Redesigning a minibinder against chromate reductase

The target is chromate reductase from Streptosporangium.

Target sequence: MKIIGIAGGLRSGAYVRRLLKAASRELPATTELTIWEGLDRVPPLTDGTLPRAVDELCHALAGADGMLITAPGHSSLPAQLGYALDWVASRRAGAVLVGKPVGLVTACSRPHEATWTQIQLGRALGAAGAVVYGTEVVVSPAPSHFDADGRLTDPTCRARIRHVLEEIASRVPARSGADTALSHT

Starting binder: MLTEEEREEYEKSLEDLKKFLIQLKEEFKRELEKNGGNIPEKALHTYIFMYKLAARQIKSLEKKLKQ

This is the structural model for those sequences.
């Protein structure tokens, strides 16, 4: 299984990038994660041709089985993440997210802080045709949330991330994928 | 253990989430009516994703405000 990863932060990108790498350590052994690095180069949607960074993302998504996004759970999503999702939802992008499972992992200092971020991104991803699975993880910028190998130290956080990854994997078709995501527990 | 500031923030968040759920249900009802009761599976999945997320946080906030 091939998954494209996006760290959904520019200035705080080191933290959400650390979270993305920590999430990759929870992947099944048969899953590859490739991080797309072009977020800071994405312009607002226009009527023109796809920007180079967006074209690279769309090509990567077309060859992938799913996507994983890490994002800050408090107020400042980079505008470029919205721009990227707008481009990918446009007809010029070739419907690369339609029916594709997308995991959304939000970092917050308190659980309720991630709710509006997840709603906002879930709505945008759903409009692009994706099947969205999400969780929040309670982390702060403090280094103690990551061990020396870059893994999250809190087993509850790891378990939440594994659940999202399992939902993605269950949606990836070998021949056909039945939608079981509506049975949430 | 809640400070007065934290309590006010949680009460505001709770109110905003309850308003969101009302608006989300109304929005979904309008979509059902426009489509004769036929909603695409992906739109239903997105609705359920947002609904369950908000409902879980409402329950969590209500528990914290009770102490």

Every structure and outcome here is a computed view of the interface, not a laboratory measurement.

1. With Y10->H/T46->S/R56->G in place, the binder is predicted to bind as before. Binder position 10 stops resting against target H112, while S46 and G56 only graze the target. The tyrosine contact seems dispensable in this combination. The starting design remains the incumbent, the best design so far, which only an improvement displaces.

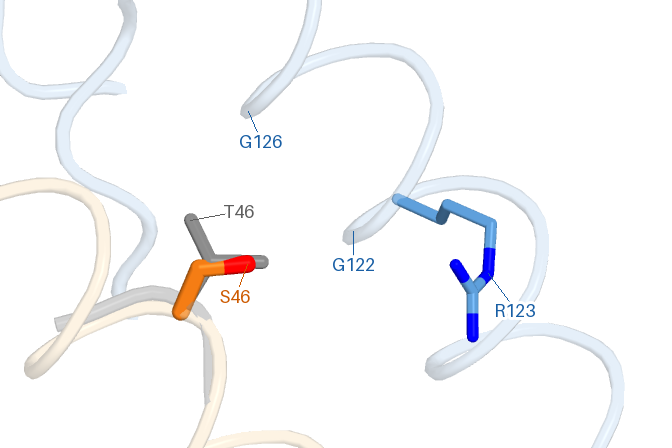
T46->S beside target G122, R123 and G126, with the old side chain gray, the new one orange and target residues blue. In every panel, a dashed line is a polar contact in that particular model; a bond that most other predictions lack is treated as absent in the text.

2. Following H45->F, the target is expected to be bound about as well as by the incumbent. Binder H45 lies against target strand residues V131 and Y133 and hydrogen bonds to the backbone of V132. Phenylalanine cannot form that bond, but it keeps target V131 and reaches R171, which may compensate. H45 stays.

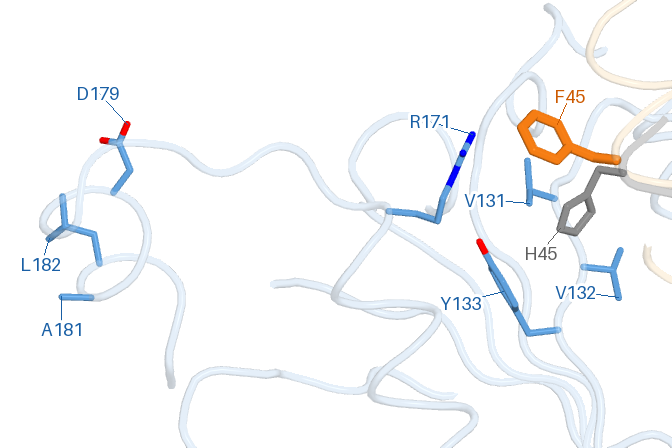
H45->F near target V131, V132, Y133 and R171.

3. Relative to the incumbent, E9->R/F20->R/K52->R sharply lowers predicted affinity. The mutant cannot be placed reliably on the target. In the incumbent, binder E9 pairs with target R110, F20 covers target W116 and I119, and K52 has no lasting partner. Charge repulsion and the loss of a hydrophobic contact are both plausible causes, but neither is isolated.

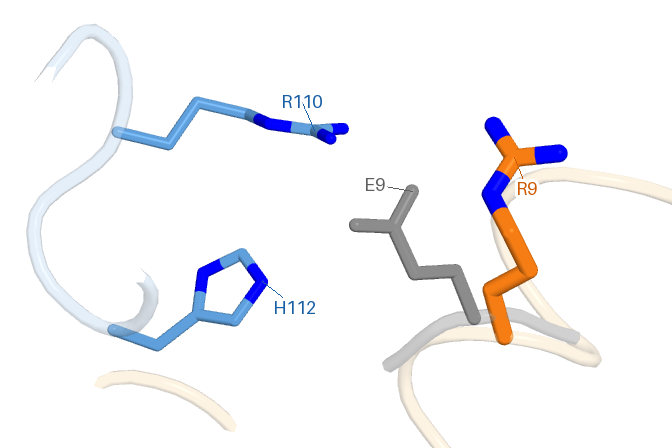
E9->R near target R110 and H112, with the mutant laid onto the incumbent's pose.

4. The Y10->F/T46->D/R56->E replacements greatly reduce computed affinity. Binder F10 still meets target H112, D46 brushes target G126, and E56 has no steady partner. The binder shifts, separating its F49 from target Q118, and new contacts, including hydrogen bonds to target H112 and A130, do not offset the change. A carboxylate at position 46, near the target but unpaired, may be costly.

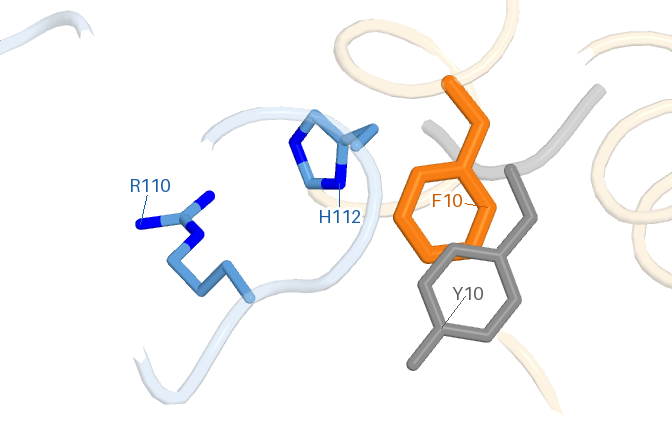
Y10->F beside target R110 and H112.

5. Once L53->R is introduced, the binder is predicted to bind much more loosely. L53, on the binder's second helix, sits against target T115 and Q118, whereas the mutant has no dependable bound arrangement. A long, charged side chain probably fits poorly against this part of the target helix.

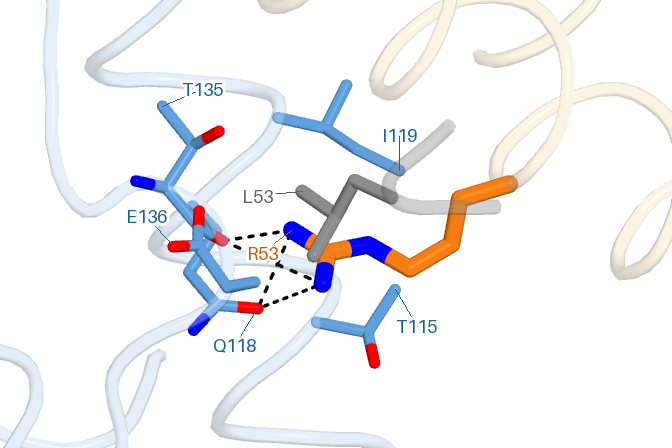
L53->R among target T115, Q118, I119, T135 and E136.

6. Following F49->T, the target is expected to be bound far less well than by the incumbent. The ring of binder F49 spans Q118 and G122 on the target helix and V132 and Y133 on the target strand. With threonine, no convincing complex emerges, suggesting that a small polar residue cannot bridge these surfaces.

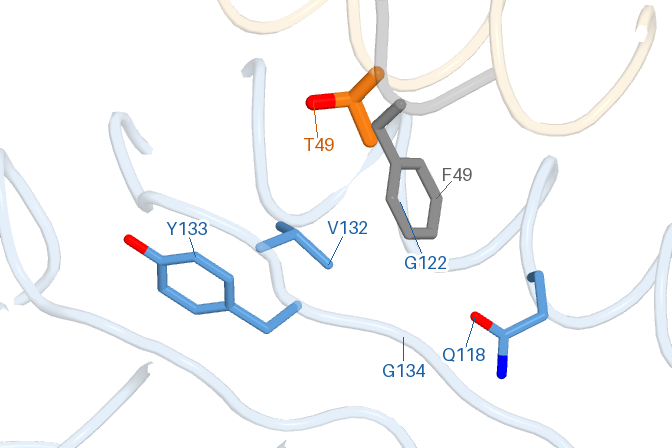
F49->T facing target Q118, G122, V132, Y133 and G134.

7. With the incumbent as the baseline, Q57->T raises predicted affinity. Like glutamine, binder T57 contacts target H112 and T115 and hydrogen bonds to T115. Binder E9 also gains packing against target R110 and H112 and a hydrogen bond to H112. The shorter side chain may do the same job while letting the binder settle closer. This mutant becomes the incumbent.

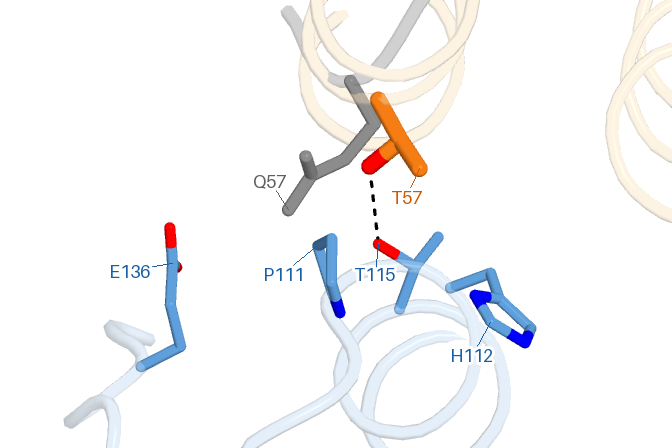
Q57->T beside target P111, H112, T115 and E136.

8. The E9->W replacement is roughly neutral for computed affinity. Binder position 9 loses its salt bridge to target R110 and its hydrogen bond to target H112. Binder S13 also leaves that histidine, but binder S60 gains a hydrogen bond to it, perhaps balancing the losses. E9 is retained, though it appears inessential.

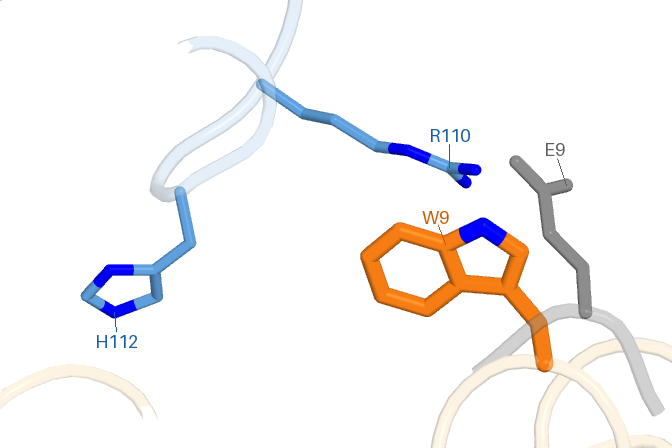
E9->W near target R110 and H112.

9. With S13->A/L17->F/L53->A in place, the binder is predicted to bind more tightly. Binder A13 stays against target H112, and F17 extends beyond target W116 to H112, T115 and I119. Binder A53 meets target T135, while F49 gains target G122 and T135. A larger residue on one helix and a smaller one on the other may improve the fit, but their contributions cannot be separated. All three carry forward.

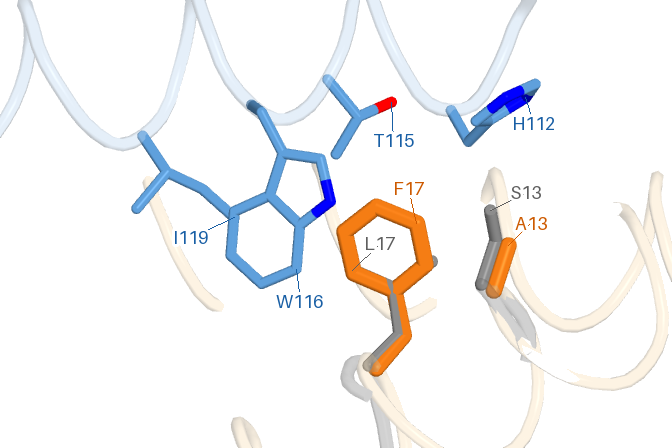
L17->F and S13->A against target H112, T115, W116 and I119.

10. Following E33->A/Y47->F/S60->R, modelled binding is about as good as the incumbent's. None of these binder positions holds a lasting contact before or after, which fits the outcome. Binder K42 and A53 lose touch with target G129 and T135, respectively, at no evident cost. The incumbent stands.

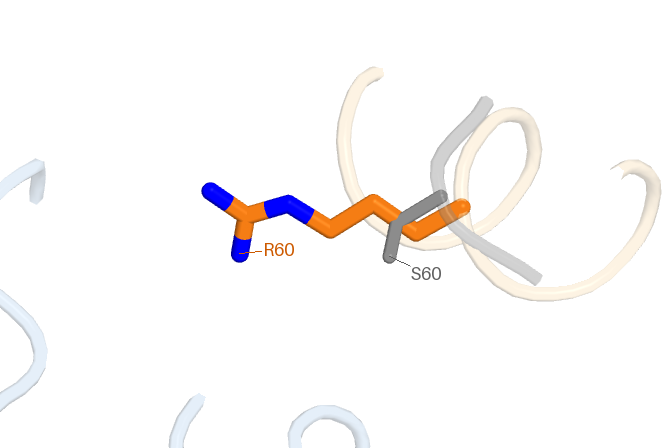
S60->R, with no target residue close enough to be drawn.

11. Compared with the incumbent, F17->L/K42->H/R56->K raises predicted affinity. Binder L17 retreats to target W116 alone, and H42 rests on target G129 as lysine did. Binder R56 hydrogen bonds to target Q118 and the backbone of T135, whereas K56 only skims target T135 and E136. These contacts do not explain the gain. The mutant becomes the incumbent, so phenylalanine at 17 is evidently not required.

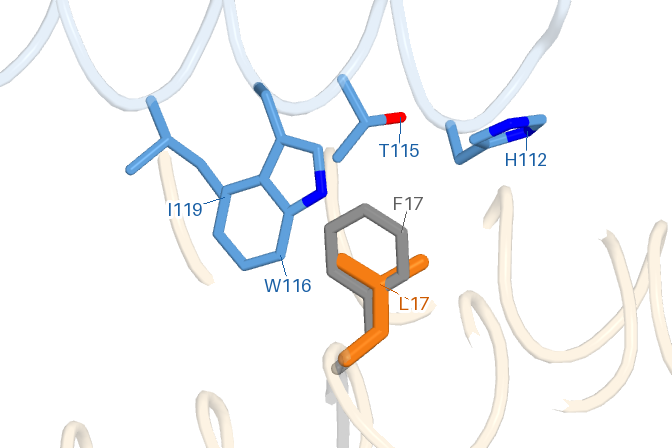
F17->L beside target H112, T115, W116 and I119.

12. The E9->D/K52->E/S60->R replacements leave computed affinity essentially unchanged. Binder D9 preserves the salt bridge to target R110 and the hydrogen bond to target H112. Binder E52 loses target T135, and F49 and A53 shed some packing, but R60 reaches target P111 and pairs with target E136. Gains and losses may cancel, and nothing is carried forward.

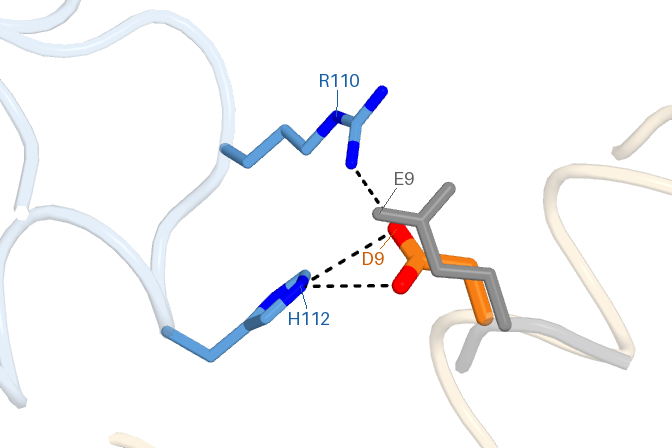
E9->D beside target R110 and H112.

13. Once E9->R/L17->N/T46->V is introduced, the binder is predicted to bind far more loosely. Its placement is too uncertain for new contacts to be read. Binder R9 would bring a like charge toward target R110, and N17 would offer a polar amide to target W116. Either could be responsible, as could valine where binder T46 meets target G126.

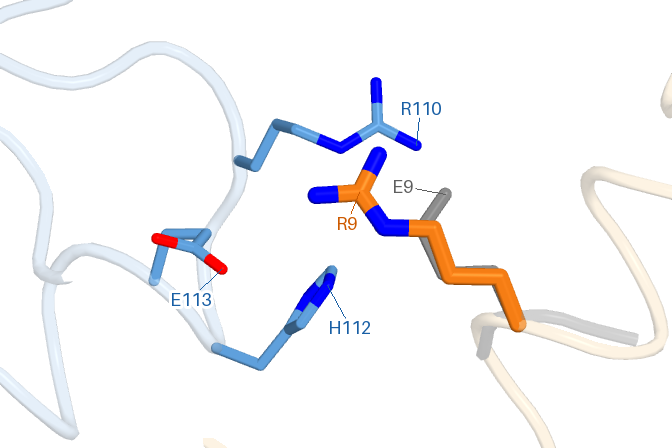
E9->R near target R110, H112 and E113, with the mutant laid onto the incumbent's pose.

14. Following E9->D/E31->D/S60->R, the target is expected to be bound much as by the incumbent. Binder D9 again keeps the polar links to target R110 and H112, and D31 has no steady partner. Binder R60 touches target P111 and K56 pairs with target E136, but these additions seem to contribute little. The incumbent is kept.

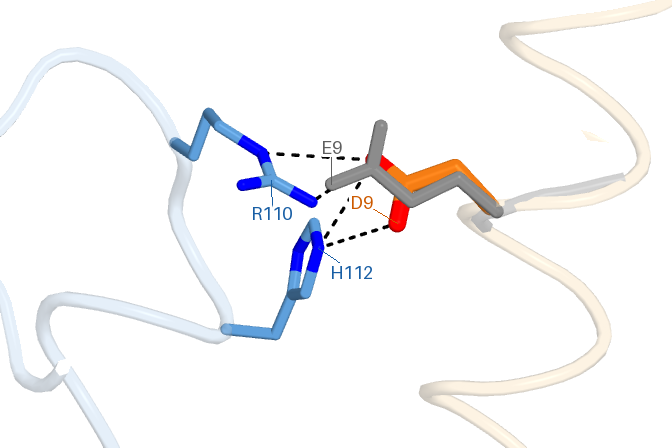
E9->D next to target R110 and H112.

15. Against the incumbent, E9->A/E27->L/T57->R greatly lowers predicted affinity. Binder A9 loses target R110 and H112, and L27 loses the salt bridge to target R123. Binder R57 keeps the threonine's contacts and adds a salt bridge to target E136. Since mutant 8 tolerates losing E9, suspicion falls on position 27, the bulk at 57, or the removal of both acids together.

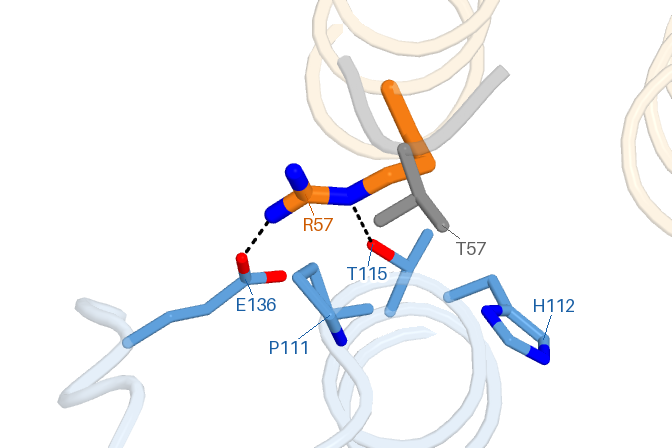
T57->R among target P111, H112, T115 and E136.

16. The Y10->Q/L17->E/A54->L replacements strongly reduce computed affinity. Binder Q10 and E9 both lose target H112. Binder E17 trades hydrophobic packing on target W116 for a hydrogen bond, and L54 presses on target T115 and I119, which alanine only grazes. Charge beside a hydrophobic patch, or added bulk holding the helices apart, may outweigh the new contacts.

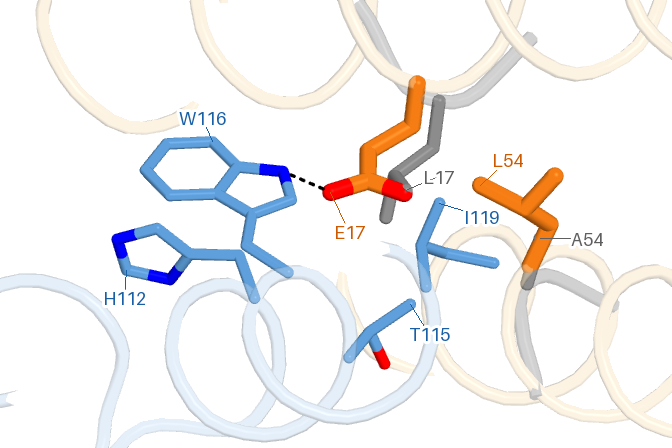
L17->E and A54->L facing target H112, T115, W116 and I119.

The best design is mutant 11, which differs from the start by S13->A/K42->H/L53->A/R56->K/Q57->T. It is predicted to bind far better than the starting binder, with a confidently modelled interface.

Final binder: MLTEEEREEYEKALEDLKKFLIQLKEEFKRELEKNGGNIPEHALHTYIFMYKAAAKTIKSLEKKLKQ

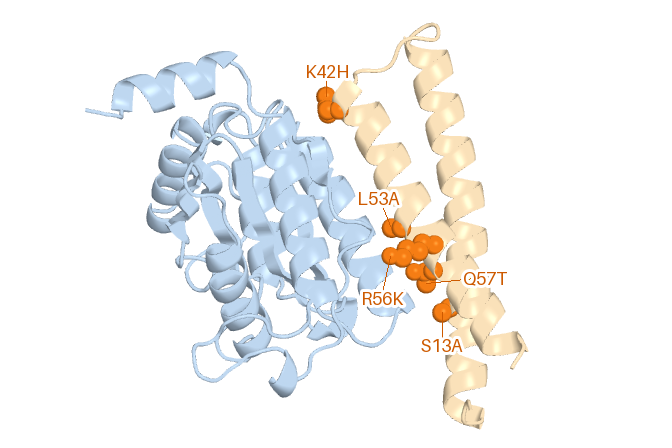
The whole final complex, with the target pale blue, the binder pale orange and side chains that differ from the start as orange spheres.

The predictions favor a hydrophobic center on the binder. A large ring at F49 spans the target's helix and strand, and has the clearest support. Binder L17, F20 and M50 together cover target W116 and I119. Beside this center, compact residues are favored: threonine at binder position 57, hydrogen bonding to target T115, and alanines at 13 and 53, although those alanines are tested only in combination.

At the rim, the favored design pairs binder E9, E27 and E41 with target R110, R123 and R171, respectively. Binder position 9 tolerates aspartate or even tryptophan, and position 45 accepts histidine or phenylalanine against the target strand.

The predictions argue directly against threonine at binder position 49 and arginine at 53. Less certainly, because the evidence comes from combined replacements, they disfavor arginine at 9 or 20, polar residues at 17, aspartate at 46, added bulk at 54 or 57, and removing the acids at 9 and 27 together.